Side-chain changes in a minibinder against flagellar assembly protein H

The target, flagellar assembly protein H from Eubacteriales (possibly a single domain of it): MPTFGEAMMEVMEYEAKQKYLAIGKDEGKKEGRIEGLIEGRIEGREEEKVNGILKMAEVLRSLNLSQTEIIEKIQKSYSMSYDEIHMIIS

The starting binder, 93 residues long: GYLLFVAEFLKKERDEGLKVLESLRKEFGIELEPKVSIVNAGEGEDEEDDEDIQLAEIRFKIPEDKAEAFKEKFKEAMSPYKTWRSKLIKLNN

Modelled complex:
């Protein structure tokens, strides 16, 4: 039979192991959710955003707006920096 | 022509992602500088989690003839990490 000290050590080790497993499971769940958010942004949202920006720029060019005016108007519809939009439409 | 290379990482992993991109840019002779921004992952939605999840977004144009090889090398170099993605997007003109 284990001594009292040996029994206490076994319980403490079991509880620590269970805590680490729960932490790992929770972290794995969060990691999967983060990966899904990133994947969804890349697979659909970014492509749609870029295509929308290109289309908007085409229309605004047909109205003889300056490049600065075009980018600033696009910024009102999309949460992107001036330099990022400039890179996409140039 | 060019394609748009887009990569997203957790904000805390930005420096490692940028180091990989810098190394590959030099290897492929790509002179265009990446544009980097920080965004909230839950763009327009926050009901799913009370935590703010911040991503580093990196975008740059890449020559079409180099794009797939670059993306594969990036994927290989980033394989130790799990919370990133990349995509090539056509700049239809």
């Amino acid at each position: 039979m284990p001594t009292f000290g040996e029994a206490m050590m076994e319980v403490m080790e079991y509880e620590a192991k269970q805590k680490y497993l729960a932490i790992g499971k929770d972290e794995g769940k969060k990691e999967g959710r983060i990966e899904g958010l990133i994947e969804g942004r890349i697979e659909g949202r970014e492509e749609e955003k870029v295509n929308g920006i290109l289309k908007m720029a085409e229309v605004l060019r047909s109205l003889n707006l300056s490049q600065t005016e075009i980018i600033e108007k696009i910024q009102k519809s999309y949460s992107m920096s001036y330099d990022e939009i400039h890179m996409i439409i140039s | 022509g060019y394609l748009l290379f887009v990569a997203e990482f957790l904000k805390k992993e930005r420096d490692e992602g940028l180091k990989v991109l810098e190394s590959l840019r030099k290897e492929f002779g790509i002179e265009l500088e990446p544009k980097v921004s920080i965004v909230n992952a839950g763009e327009g939605e926050d009901e799913e989690d009370d935590e703010d999840i911040q991503l580093a977004e990196i975008r740059f144009k890449i020559p079409e003839d180099k794009a797939e090889a670059f993306k594969e090398k990036f994927k290989e170099a980033m394989s130790p990490y799990k919370t990133w993605r990349s995509k090539l997007i056509k700049l239809n003109n």

The site is mostly helical. Target I34, L37, I38 and I42 form a nonpolar stripe flanked by charged residues such as K30, E39, R41 and E46, while D83, E84, M87 and I88 form a patch near the target's C terminus. The binder meets this surface with four strands and their loops. All structures here are computed, and every effect on binding is a prediction that has not been tested by experiment. Each step mutates the binder and is compared with the running best, initially the starting design.

The first step combines K61M and R85Y and is predicted to weaken binding. Binder K61, on strand 3, hydrogen-bonds to the backbone of target M87 and S90. Binder R85, on strand 4, lies across target I38 and I42 and forms a salt bridge with E39. Methionine cannot donate those hydrogen bonds and tyrosine has no positive charge, so either loss could matter. The variant cannot be placed reliably, leaving its new contacts unknown.

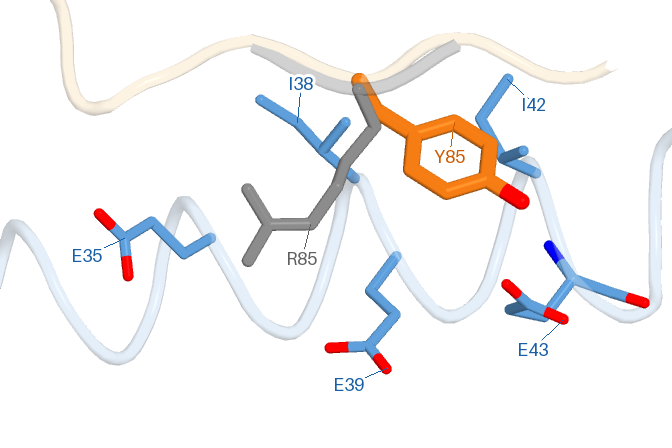
R85Y near target I38, E39 and I42, with the old side chain gray, the new one orange and target residues blue. The close-ups each come from a single predicted structure, whose polar contacts are dashed; the text follows the consensus of the predictions, so the two can differ.

E43Q leaves predicted binding about the same. This binder loop glutamate pairs with target R41, whereas glutamine finds no lasting partner. The salt bridge seems dispensable, perhaps because binder E8 and E57 also pair with that arginine. The mutation is not kept.

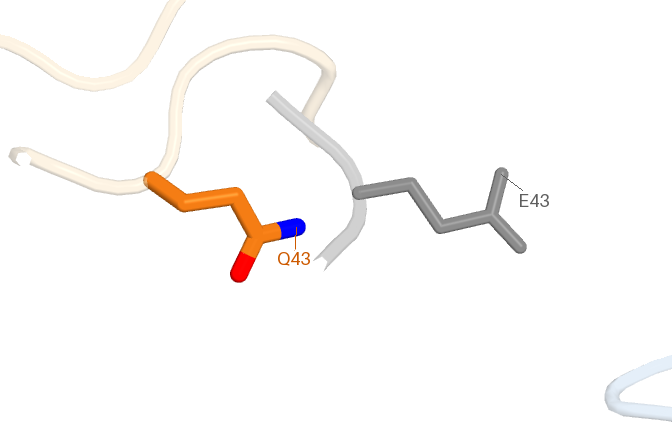
E43Q, with no target residue close enough to be drawn.

Together, L4A and E51D are predicted to impair binding. Binder L4, on strand 1, rests against target I88, and binder E51 reaches from a loop to target K30. Both mutations shorten a side chain, which could put either partner out of reach, but the model gives no dependable arrangement in which to check.

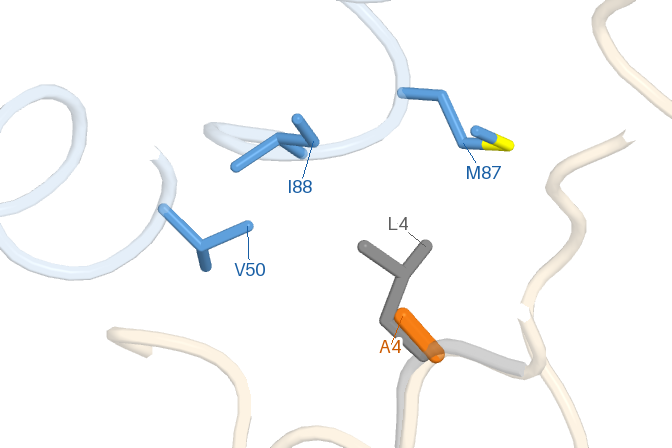
L4A beside target V50, M87 and I88.

Pairing A41F with E43T is predicted to weaken binding. Binder A41, on strand 2, only grazes target L37 and R41, and the variant's position is uncertain. Since removing the charge at binder position 43 makes little difference in E43Q, crowding by the phenyl ring is plausible, although threonine may have its own cost.

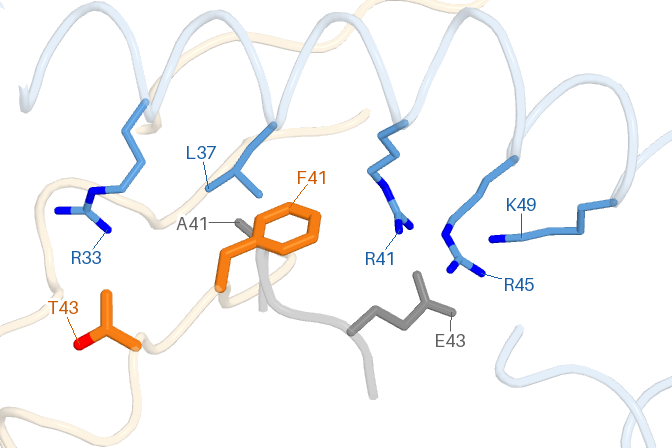
A41F and E43T with target R33, L37 and R41.

R59L with K71A is predicted to impair binding. Binder R59, on strand 3, forms salt bridges with target E46 and E84, linking the two parts of the site, while binder K71, on helix 2, has no persistent target contact. Losing those bridges is a possible cause, but the mutations are not separated and no reliable complex emerges.

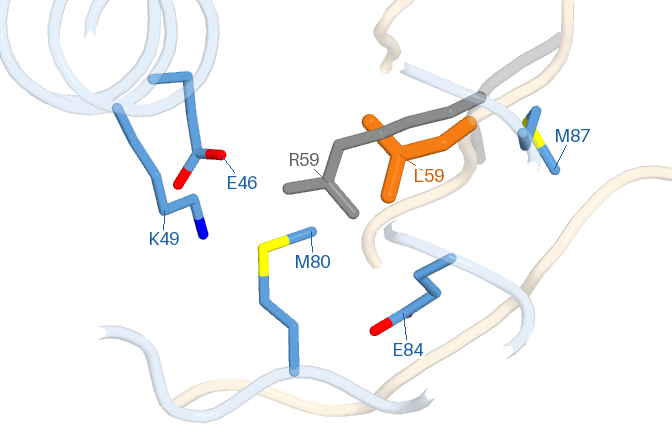
R59L among target E46, K49, M80 and E84.

The next step, L4I plus E8Q, is predicted to weaken binding. Both sit on strand 1. Isoleucine branches closer to the backbone than leucine, which could alter the fit against target I88, and glutamine gives up the salt bridge to target R41. With the binder's placement unresolved, neither can be singled out.

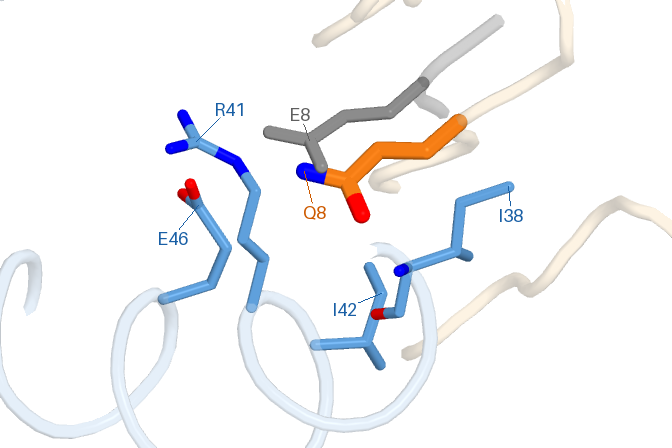
E8Q near target R41, I42 and E46.

L55Q alone is predicted to impair binding. Binder L55, on strand 3, covers target I38 in the middle of the nonpolar stripe. Glutamine's contacts cannot be assigned, but a polar amide is costly to bury against isoleucine, so this position probably needs a hydrophobic side chain. The starting design is still the running best.

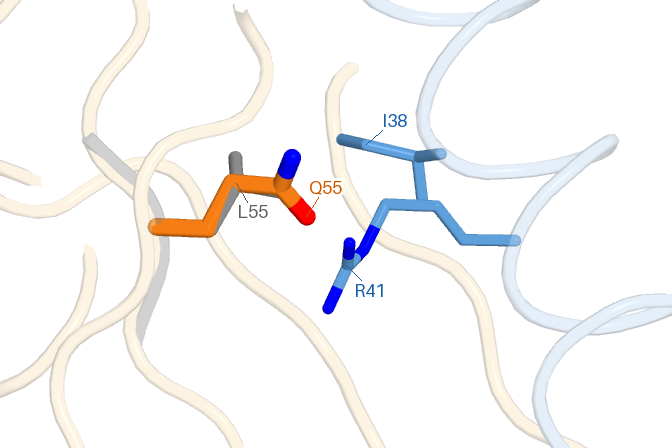
L55Q beside target I38 and R41.

K35I and F60L together are predicted to improve binding, and both are carried forward. On strand 2, binder I35 meets target D83, E84 and M87, just as the lysine does. On strand 3, binder position 60 only brushes target M87 with either side chain. Isoleucine suits strands and offers methionine a nonpolar surface, but the unchanged partners do not reveal which mutation helps.

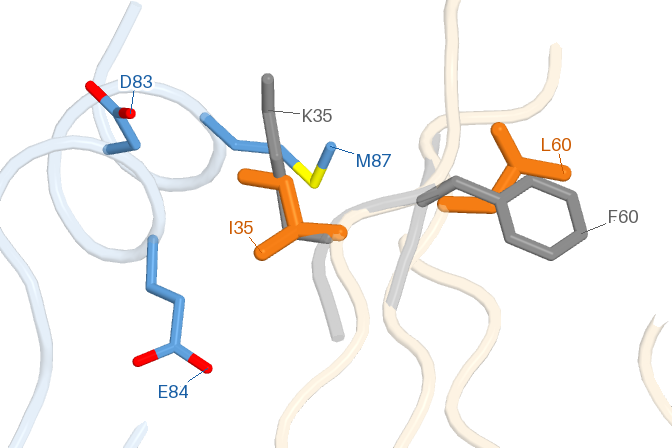
K35I and F60L with target D83, E84 and M87.

Combining F9A with R59L is predicted to strengthen binding, giving a new running best. Binder F9, on strand 1, has no regular target partner, and alanine there lightly touches target I38. Binder L59 stays against target E84 but loses the arginine's salt bridges. Elsewhere, binder L55 gains target R41, binder K82 forms a salt bridge with target E31, and binder T83 leaves target I34. The sheet may be settling differently. Given the earlier result with K71A, the gain cannot simply be credited to leucine.

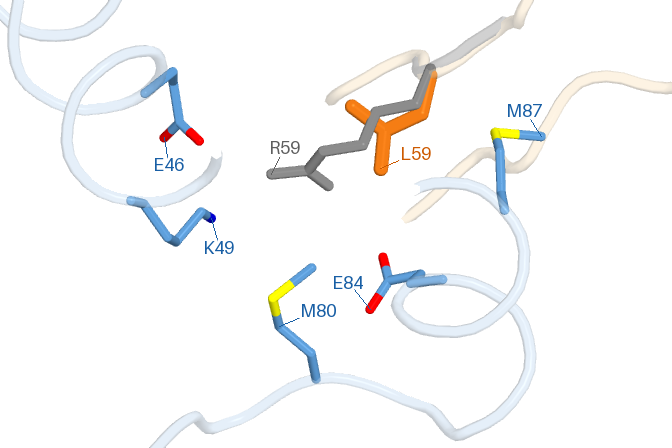
R59L with target E46, K49, M80 and E84.

A7L with L60M is predicted to weaken binding sharply. Binder A7, on strand 1, and L60 make only glancing contact with target I42 and M87, respectively, and the variant has no trustworthy placement. Such light contacts do not explain so large a loss, although the new side chains might disturb the binder's own core.

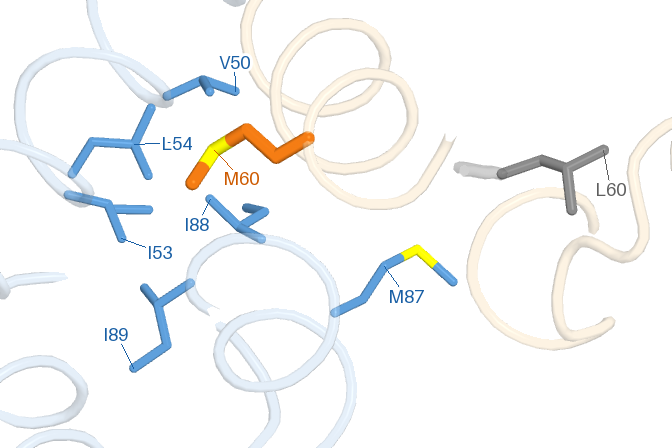
L60M near target V50, L54, M87 and I88.

On this running best, E8M is predicted to impair binding and is not kept. Binder E8 pairs with target R41 and lies against I42, though it is also near the like-charged target E46. Methionine gives up these contacts and merely skims target I38. Binder L3 and F5 gain contacts while L4, L10 and I53 lose some, suggesting a shifted interface that does not repay the lost salt bridge.

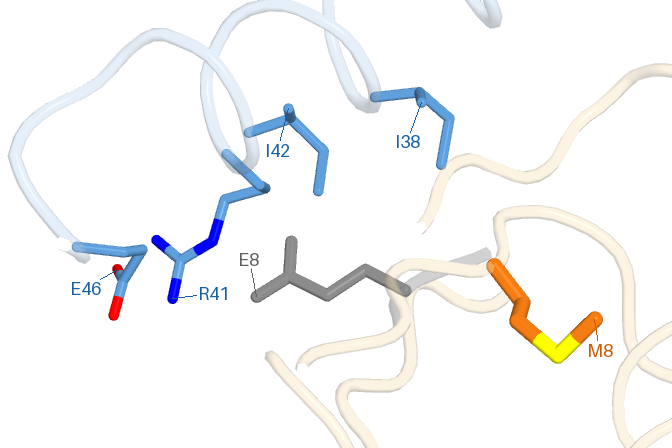
E8M among target I38, R41, I42 and E46.

L4W is predicted to impair binding severely. In the running best, binder L4 nestles against target V50 and M87. The indole ring is probably too large for that space, though the model cannot say where the variant sits.

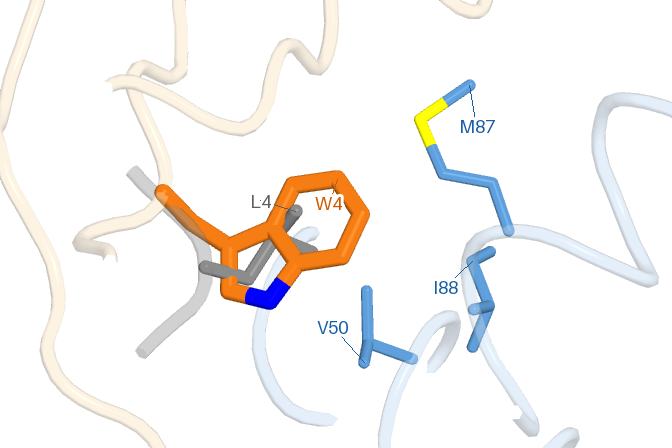
L4W beside target V50, M87 and I88.

With I35R and K61V, binding is predicted to weaken greatly. Both binder positions touch target M87. Arginine might look suited to target D83 and E84, but it replaces a compact nonpolar residue, and valine cannot make the lysine's hydrogen bonds to the target backbone. No credible complex is available to distinguish these explanations.

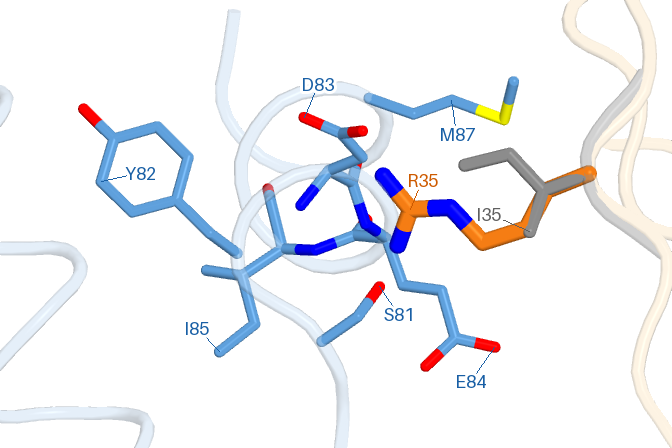
I35R near target D83, E84 and M87.

A41V together with L59R is predicted to improve binding, and both enter the running best. At binder position 41, alanine's contact with target R41 gives way to valine's with target L37, a good nonpolar match, while binder I53 loses its contact with that leucine. The restored binder R59 again bridges target E46 and E84, despite the nearby positive charge of target K49. Either mutation, or both, may contribute.

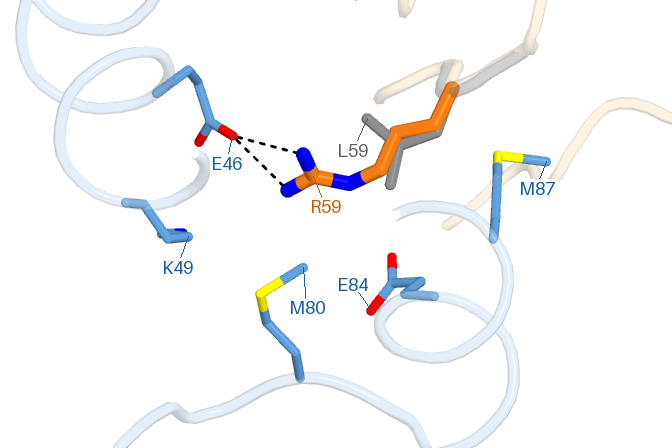
L59R among target E46, K49, M80 and E84.

E45H makes no appreciable difference to predicted binding. Neither side chain at this binder loop position holds a consistent target contact here, which fits the outcome. The running best keeps its glutamate.

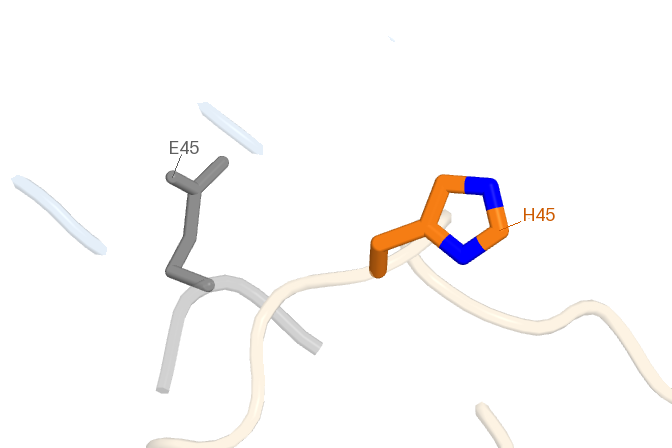
E45H, with no target residue near enough to be shown.

L10R plus A69E is predicted to weaken binding. Binder L10, on strand 1, covers target I34, and arginine loses that contact. Binder position 69, on helix 2, engages the target in neither form. The lost hydrophobic contact is the more direct explanation, though an effect of A69E on the fold is possible.

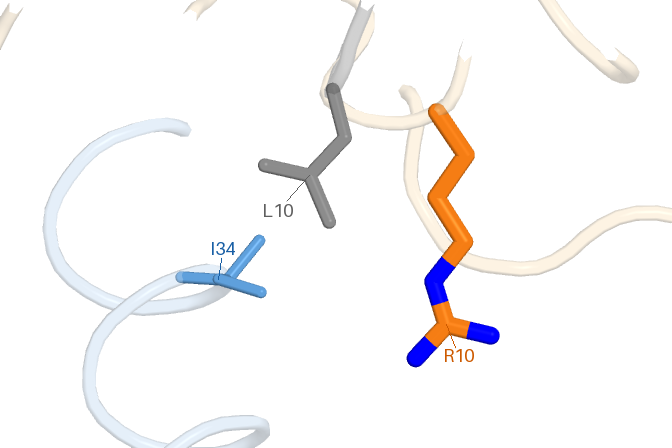
L10R beside target I34.

E8M, now made in a binder carrying V41 and R59, is predicted to strengthen binding and is kept. The salt bridge to target R41 goes, but methionine lies along target R41, I42 and E46, and the like-charge approaches of binder E8 and E57 to target E46 disappear. Binder I53 regains target L37 and binder T83 reaches target I38, while binder L55 leaves target R41. The same mutation has thus given opposite predictions in backgrounds differing only at positions 41 and 59. Those residues may hold the sheet where methionine can reach its partners.

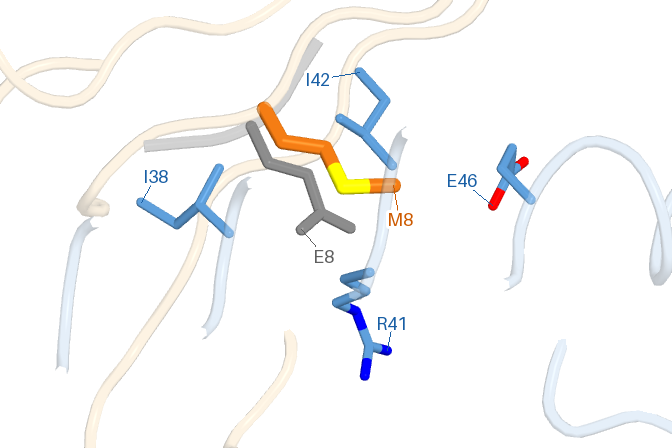
E8M with target I38, R41, I42 and E46.

The overall best design carries E8M, F9A, K35I, A41V and F60L. Its interface is modeled with confidence, and it is predicted to bind far better than the starting design.

Its sequence: GYLLFVAMALKKERDEGLKVLESLRKEFGIELEPIVSIVNVGEGEDEEDDEDIQLAEIRLKIPEDKAEAFKEKFKEAMSPYKTWRSKLIKLNN

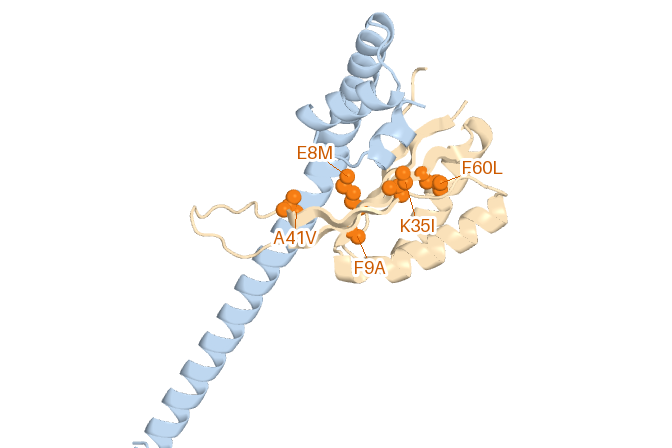
The whole final complex, with the target pale blue, the binder pale orange and side chains that differ from the start as orange spheres.

The predictions favor a sheet that covers the target's nonpolar stripe with medium-sized hydrophobic side chains: binder L10 on target I34, binder V41 and I53 on target L37, binder L55 on target I38, and binder V6 and M8 on target I42. The methionine is favored only in the background with V41 and R59. Around target M87, the favored binder has L4 and I35, along with K61 to donate hydrogen bonds to the target backbone. It also meets acidic residues with long positive side chains: binder R59 with target E46 and E84, binder R85 with target E39, and binder K87, never varied here, with target E43 and E47.

The predictions disfavor a polar residue at binder position 55 and a bulky ring at position 4. Less directly, paired mutations argue against a charge at position 10, a ring at 41 and the loss of K61. Binder loop positions 43 and 45 appear more tolerant, while choices at 8 and 59 are best judged together with the rest of the sheet.